The target is a PD-(D/E)XK nuclease family protein from Gammaproteobacteria, or possibly one domain of it. The site is a set of strands with their neighboring loops and a few helical residues, and the binder is a nanobody.

Target sequence: RAQRRDELEFYFPLARIEAATLNRLLEATTLAAEAAALRFDAVEGVLKGYIDLVFEHAGRFYLADYKSNWLGATAADYAPAALRAAMAEHRYDLQYLVYTVALHRYLRLRVPDYDYERHFGGVYYLFLRGMAPGQGDAGIYFDRPPASLVRALEAALCGGA

Starting nanobody: QVQLQESGGGLVQAGGSLRLSCAASGTGFIVLSSGWYRQAPGKQREWVAGIDKGGRINYADFVKGRFTISRDNAKNTVFLQMNSLKPEDTAVYYCNRLVIDGGILENPWGKGTQVTVSS

Folding the sequences together gives this model.
């Protein structure tokens, strides 16, 4: 059995962060062209959440998130372009970047000789309503954020630790 | 259900080579990651090599350039070329994949193939 963990809890002591800082970082994501800029007052405190699934396979760690979003009745409604639009609409790139920072910090403590490029396999967002036998990649979103982005976001969220 | 079958194991002299194959049966599933593992008598199963959906490859440190993972997506087959074999490579070698089949994330194992390296 592959090593897996459901609902991995995380906490960040959150440094003061402004929307402009996050928007600059999000320009480096694969969804930057599709997504609207964030708008919010500066925030600080504690960021807490859960990653739906973390698993290790073939020497790499992945995170996965299950989505129940209804995008339409057919496999075409869950094709790559439709998934990108849904991901961008909800700014799920920010969500999985935060999850990636959380997992990065967790693995740094747990994995001997941890190296992000070697040990992180990527992010899967699995749209349950679009996945069925014979429908190929419908409902499956994948990304592997660059290490520089993960480190920059970690510094912004956690004050440079 | 996805089923995996390894082949290509056997007895070989130290310094020799073997090529392992892992064929998957079934249709309508998506392979997210494929890997080779091994288990020597009295030891825990350990990871050897992996290749992900995008073709990115990694190896355990003990491989040290002696083994090469590859795949043929059209035949849904993964290979492990094993060169410069040593007696400590003696083990049952297993294929393991991470797949999505019918919206369900599954992690099937093959039945294994014995590799024996004599001195």
């Amino acid at each position: 059995r592959a090593q897996r963990r459901d609902e991995l809890e995380f906490y960040f002591p959150l440094a003061r962060i402004e929307a402009a800082t996050l928007n600059r970082l999000l320009e480096a994501t694969t969804l930057a062209a599709e997504a609207a800029a964030l708008r919010f007052d500066a925030v600080e405190g504690v960021l807490k959440g859960y990653i739906d699934l973390v698993f290790e396979h073939a020497g790499r760690f992945y995170l996965a998130d299950y989505k129940s979003n209804w995008l339409g009745a057919t496999a075409a409604d869950y094709a790559p372009a439709a998934l990108r639009a849904a991901m961008a609409e909800h700014r799920y790139d920010l969500q999985y970047l935060v999850y990636t920072v959380a997992l990065h910090r967790y693995l740094r403590l747990r994995v001997p000789d941890y190296d992000y490029e070697r040990h992180f396999g990527g992010v899967y967002y699995l749209f349950l309503r679009g996945m069925a036998p014979g429908q190929g990649d419908a409902g499956i979103y994948f990304d592997r954020p660059p290490a520089s982005l993960v480190r920059a976001l970690e510094a912004a969220l956690c004050g440079g630790a | 259900q996805v089923q995996l079958q390894e082949s290509g194991g056997g007895l070989v002299q130290a310094g020799g080579s073997l090529r392992l194959s892992c064929a998957a049966s079934g249709t309508g599933f998506i392979v997210l990651s494929s890997g080779w593992y091994r288990q020597a008598p009295g030891k825990q199963r350990e990871w050897v090599a992996g290749i992900d959906k995008g073709g990115r490859i990694n190896y355990a440190d003990f491989v040290k350039g002696r083994f090469t993972i590859s795949r043929d997506n059209a035949k849904n087959t993964v290979f492990l070329q094993m060169n410069s074999l040593k007696p400590e490579d003696t083990a049952v070698y297993y294929c393991n994949r991470l797949v999505i089949d019918g919206g369900i994330l599954e992690n099937p194992w093959g039945k294994g193939t014995q590799v024996t390296v004599s001195s």

Every structure here is computed, and every verdict on binding comes from a prediction, not a measurement. Residues are numbered sequentially along each chain, not by an antibody scheme. All mutations are in the nanobody, and each mutant is compared with the parent, the best design so far.

The first mutant is I57E+N58Q+G103H. In CDR2, Asn58 hydrogen-bonds to the backbone of target Ala58 and rests on target Arg60, which Ile57 grazes. Gly103 in CDR3 skims target Leu128 and Met131. The mutant ranks far worse, with no reliable pose. The longer glutamine may misplace the hydrogen bond, but the three effects cannot be separated.

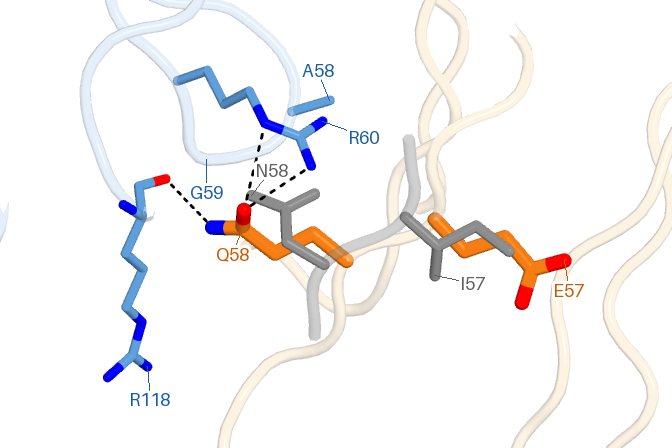
N58Q and I57E near target Ala58, Gly59, Arg60 and Arg118, with old side chains gray, new ones orange and target residues blue. Here and below, any dashes link polar atoms that lie close in one sampled model; the text counts only contacts that most of the models share.

G35A adds a methyl group to a CDR1 glycine lying just within reach of target His57 and Ala58. It ranks far worse, and the nanobody cannot be placed with confidence. There is probably no room for a side chain here.

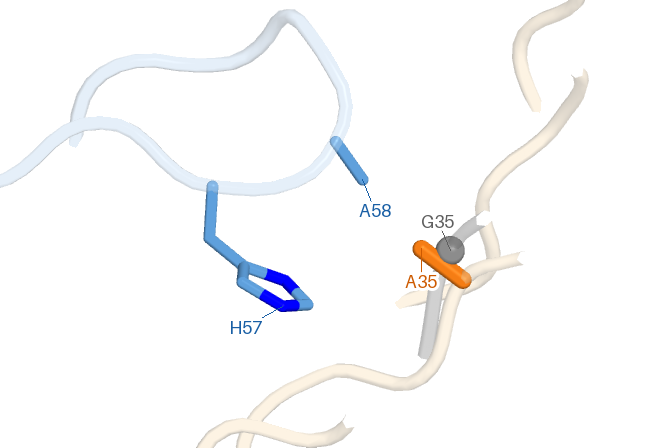
G35A beside target His57 and Ala58.

In G28P+S33R+Y59A, Ser33 of CDR1 sits against target His57 and hydrogen-bonds to it. Gly28 brushes target Pro133 and Gly134, and Tyr59 brushes target Arg118. This combination ranks far worse and yields no dependable pose. Arginine may crowd the histidine, though either other mutation could disturb the nanobody's loops.

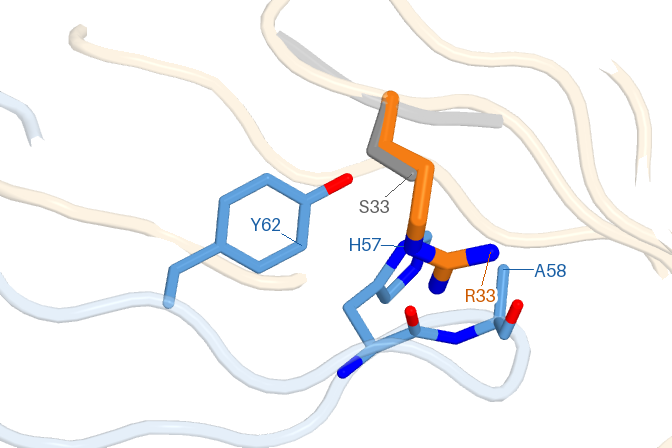
S33R laid onto the parent's pose, with target His57, Ala58 and Tyr62.

L98R replaces a CDR3 leucine lying on target Phe55 and His57. The result ranks far worse. No convincing pose emerges, plausibly because burying a charge against these rings is costly.

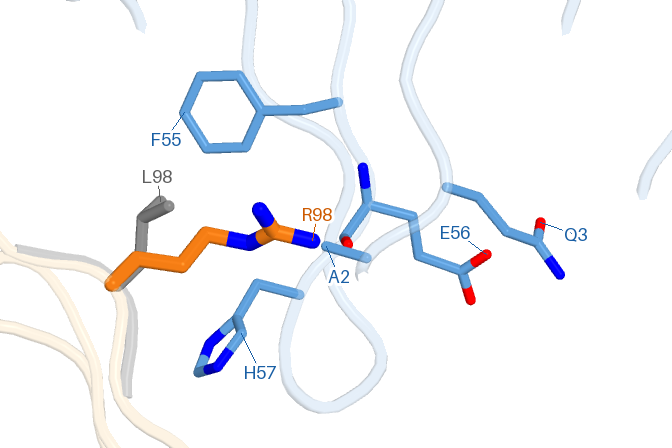
L98R laid onto the parent's pose, near target Phe55, Glu56 and His57.

K53F+V99I alters Lys53 in CDR2, which forms a salt bridge with target Asp137, and Val99 in CDR3, which has no steady contact. It ranks far worse, even though Phe53 settles against target Tyr124, Asp137 and Ile140. The ring may cover the aspartate without offering a polar partner, or Ile99 may perturb CDR3.

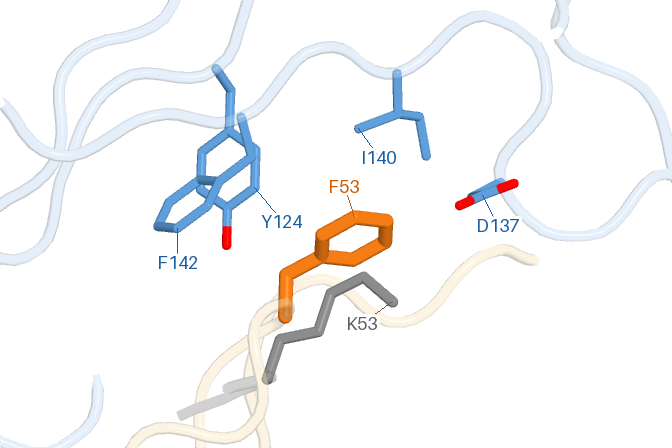
K53F among target Tyr124, Asp137, Ile140 and Phe142.

S33H changes only the serine bonded to target His57. The mutant ranks far worse and has no trustworthy pose. Together with the arginine variant, this suggests that the space suits a small side chain.

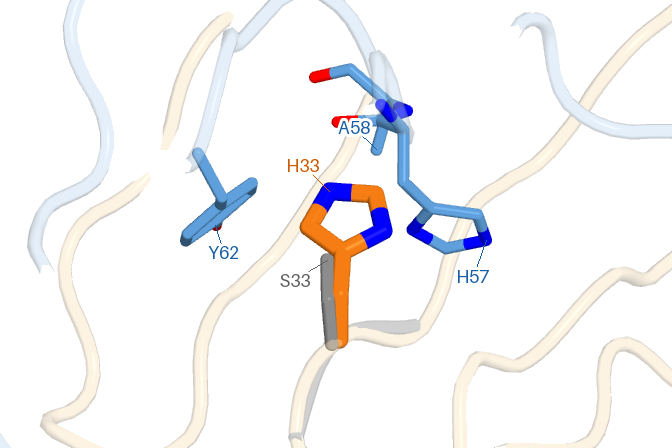
S33H laid onto the parent's pose, with target His57, Ala58 and Tyr62.

D101Y replaces a CDR3 aspartate that makes no lasting contact. It ranks better and becomes the parent. Tyr101 lies against target Pro133, and nanobody Arg56 gains a hydrogen bond to the backbone of target Glu117. Aromatic rings stack well on proline, which may explain the gain.

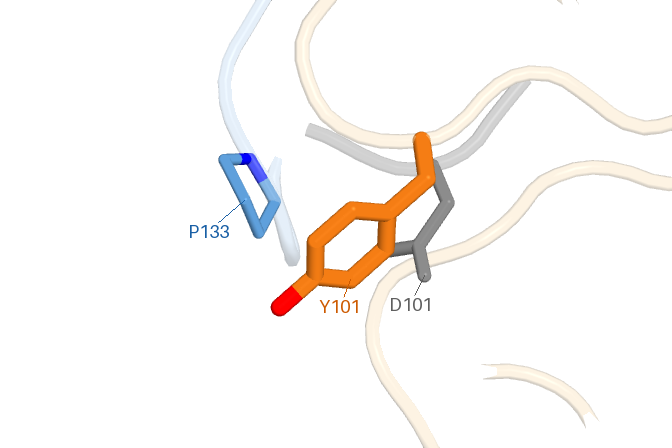
D101Y beside target Pro133.

K53Y+L98F changes the lysine paired with target Asp137 and the leucine on target Phe55 and His57. The pair ranks better and is carried forward. Tyr53 contacts target Tyr124, Ile140 and Phe142 and hydrogen-bonds to Asp137, while Phe98 keeps the leucine's partners and adds target Gln3. Tyr101 loses its proline contact. Unlike phenylalanine at 53, tyrosine gives the aspartate a polar partner, a plausible advantage, although neither mutation is tested alone.

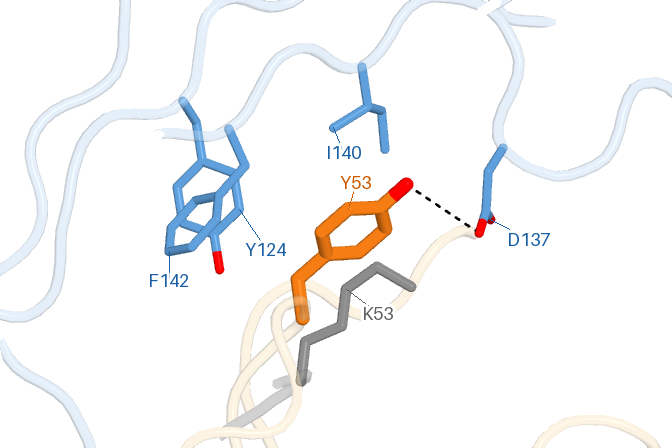
K53Y among target Tyr124, Asp137, Ile140 and Phe142.

In I57L+N96S+L105I, Ile57 grazes target Arg60, while in CDR3 Asn96 hydrogen-bonds to target His57 and Leu105 touches target Leu53. Ranking better, this mutant becomes the parent. Ser96 preserves the histidine bonds, and the backbones of Leu57 and Ile105 bond to target Arg60 and Arg4, respectively. Ile105 also nestles among target Leu53, Tyr66 and Leu126. The added bonds and fuller hydrophobic packing may both contribute.

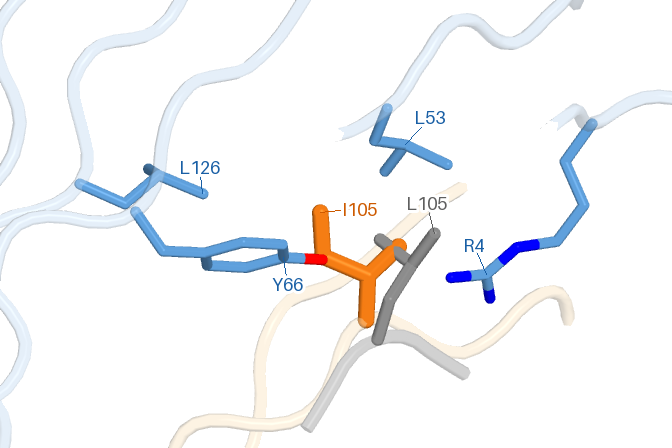
L105I with target Arg4, Leu53, Tyr66 and Leu126.

V31T+G102R+G103R changes two residues without steady contacts, along with Gly103, which now skims target Tyr66 and Leu128. It ranks about the same, so the parent stays. Arg103 leans on target Leu128 and bonds to its backbone, but the cost of immobilizing a long side chain may cancel the benefit.

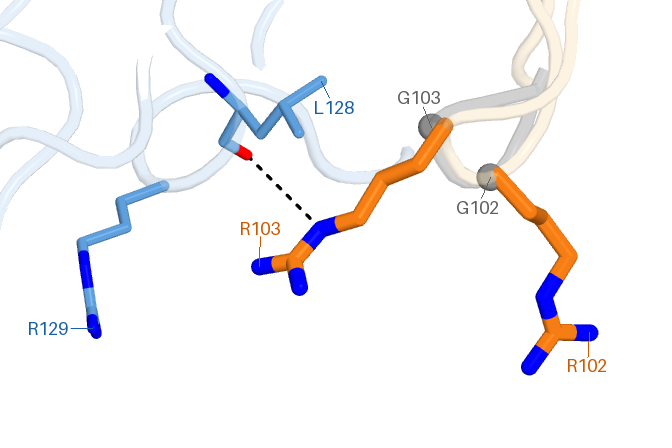
G103R and G102R near target Leu128 and Arg129.

I30T+G103R+N107S combines that same glycine mutation with changes at Ile30 in CDR1, which covers target Gly136, Asp137 and Ile140, and Asn107 in CDR3, which lightly touches target Gln3 and His57. The mutant ranks worse. Thr30 and Arg103 bond to the backbones of target Gly136 and Leu128, respectively, but Ile105 loses target Arg4 and Leu53. That loss may outweigh the new bonds.

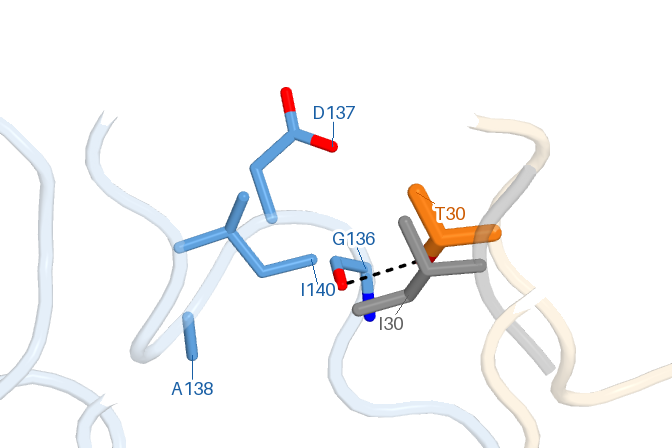
I30T with target Gly136, Asp137, Ala138 and Ile140.

G102R alone replaces a CDR3 glycine with no regular partner. The ranking is essentially unchanged, and the mutation is not kept. Arginine finds no partner either and presumably faces solvent.

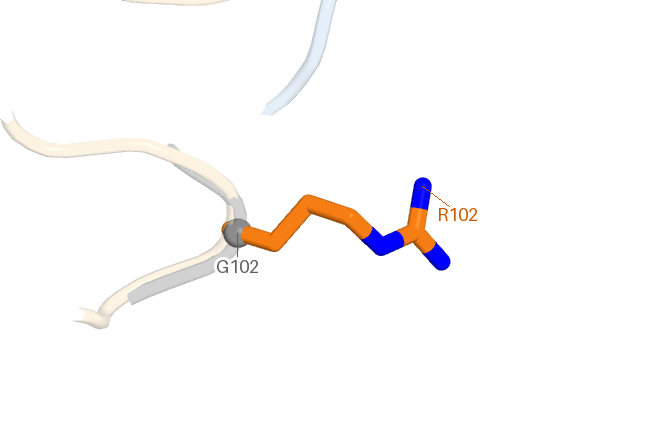
G102R, with no target residue near enough to draw.

S96N+F98L restores two starting residues, where Ser96 bonds to target His57 and Phe98 lies on target Phe55 and His57. This reversal ranks far worse. Leu98 touches the same rings, but Asn96 retains only its side-chain bond, losing the backbone one. The lost bond, the smaller packing surface or both could be responsible.

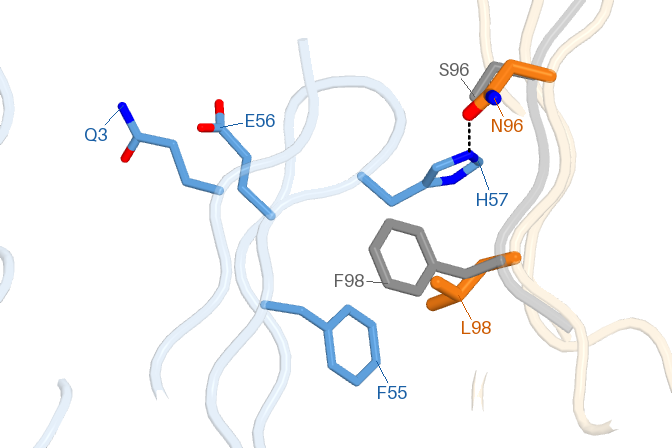
F98L and S96N with target Gln3, Phe55, Glu56 and His57.

I30T by itself puts a hydroxyl where isoleucine meets target Gly136, Asp137 and Ile140. It ranks about level with the parent, which is retained. Thr30 still touches target Ile140 and hydrogen-bonds to the other two, apparently an even trade of packing for polar contacts.

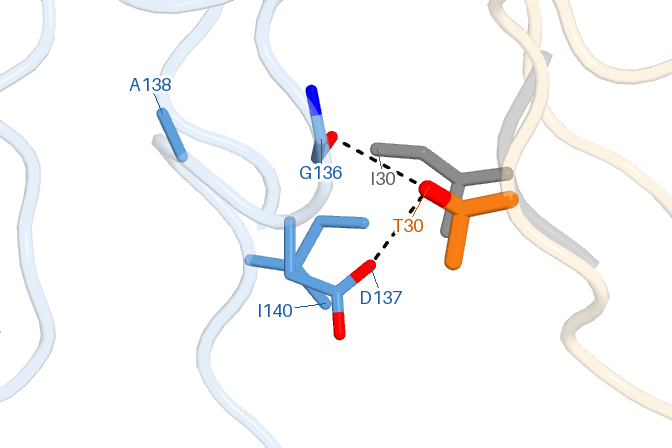
I30T beside target Gly136, Asp137 and Ile140.

I30N+R97S changes the same isoleucine and Arg97, a CDR3 residue at the fringe of target His57. The ranking hardly moves, and the parent stays. Asn30 makes the same contacts as threonine, and Ser97 remains marginal, suggesting that both positions have some latitude.

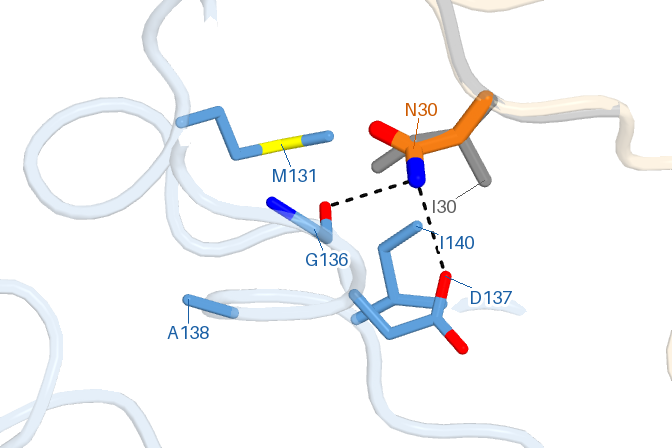
I30N near target Met131, Gly136, Asp137 and Ile140.

I30G+G50Y removes that isoleucine's side chain and adds a ring at Gly50 in CDR2, which just reaches target Ala58. It ranks far worse, with no credible pose. Tyrosine may collide with the target loop, although lost packing at position 30 could also matter.

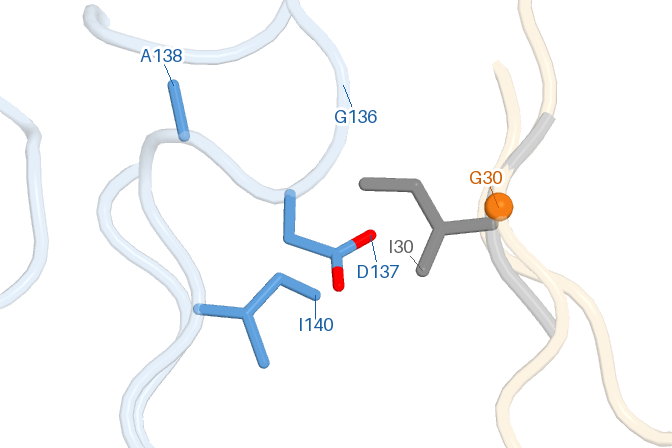
I30G laid onto the parent's pose, with target Gly136, Asp137 and Ile140.

N107S alone shortens the asparagine that brushes target Gln3 and His57. The mutant ranks far worse. The pose shifts, bringing Ser107 against target Pro133, while Ser96 loses its backbone bond to target His57 and Ile100 leaves target Leu126. Both mutants carrying N107S lose ground, so asparagine may support the shape of CDR3; its own light contacts do not explain the effect.

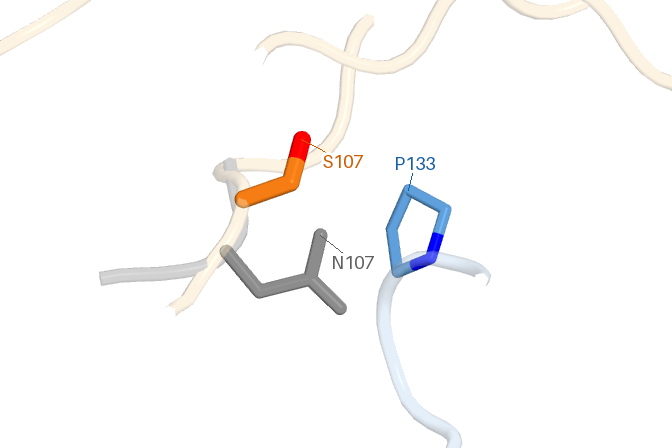
N107S near target Pro133, with the parent laid onto the mutant's pose.

I100V trims a CDR3 isoleucine resting on target Leu126 and Met131. It ranks about the same and is not adopted. Valine keeps both contacts, so the extra carbon seems dispensable.

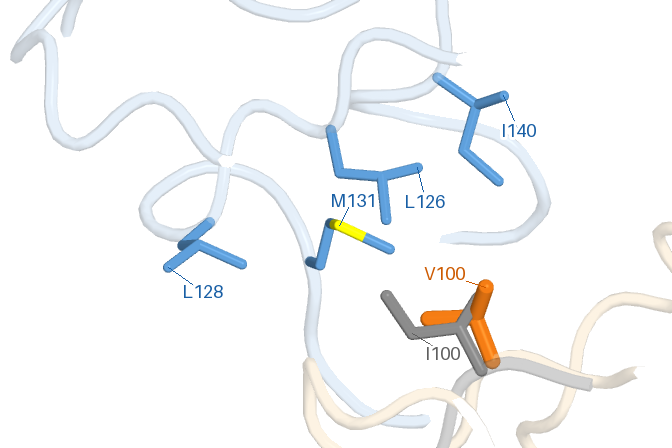
I100V with target Leu126, Leu128, Met131 and Ile140.

The best design is therefore K53Y+I57L+N96S+L98F+D101Y+L105I. It ranks far better than the start, and its interface is predicted with confidence.

Final nanobody: QVQLQESGGGLVQAGGSLRLSCAASGTGFIVLSSGWYRQAPGKQREWVAGIDYGGRLNYADFVKGRFTISRDNAKNTVFLQMNSLKPEDTAVYYCSRFVIYGGIIENPWGKGTQVTVSS

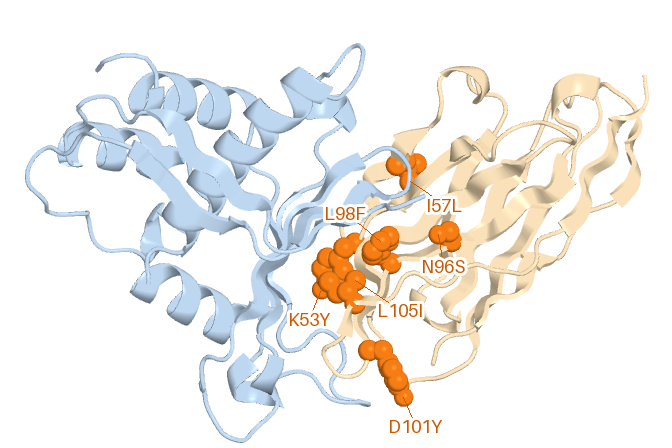
The final complex, with the target pale blue, the nanobody pale orange and side chains that differ from the start as orange spheres.

The predictions favor a close fit around target His57 and Ala58. The nanobody achieves it with small residues at 33, 35 and probably 50, with Ser96 and aromatic Phe98 together, and with hydrogen bonds from Tyr37, Trp47 and Asn58 to the target backbone. Around this center, they favor hydrophobic side chains at nanobody positions 100 and 105 over target Leu126 and its neighbors, and a ring at 53 that can also hydrogen-bond to target Asp137. Nanobody position 30 accepts isoleucine, threonine or asparagine, while arginines at 102 and 103 bring no evident gain. The changes to avoid, by these predictions, are added bulk at the small central positions, a positive charge at 98, serine in place of Asn107, and possibly a purely nonpolar ring against target Asp137.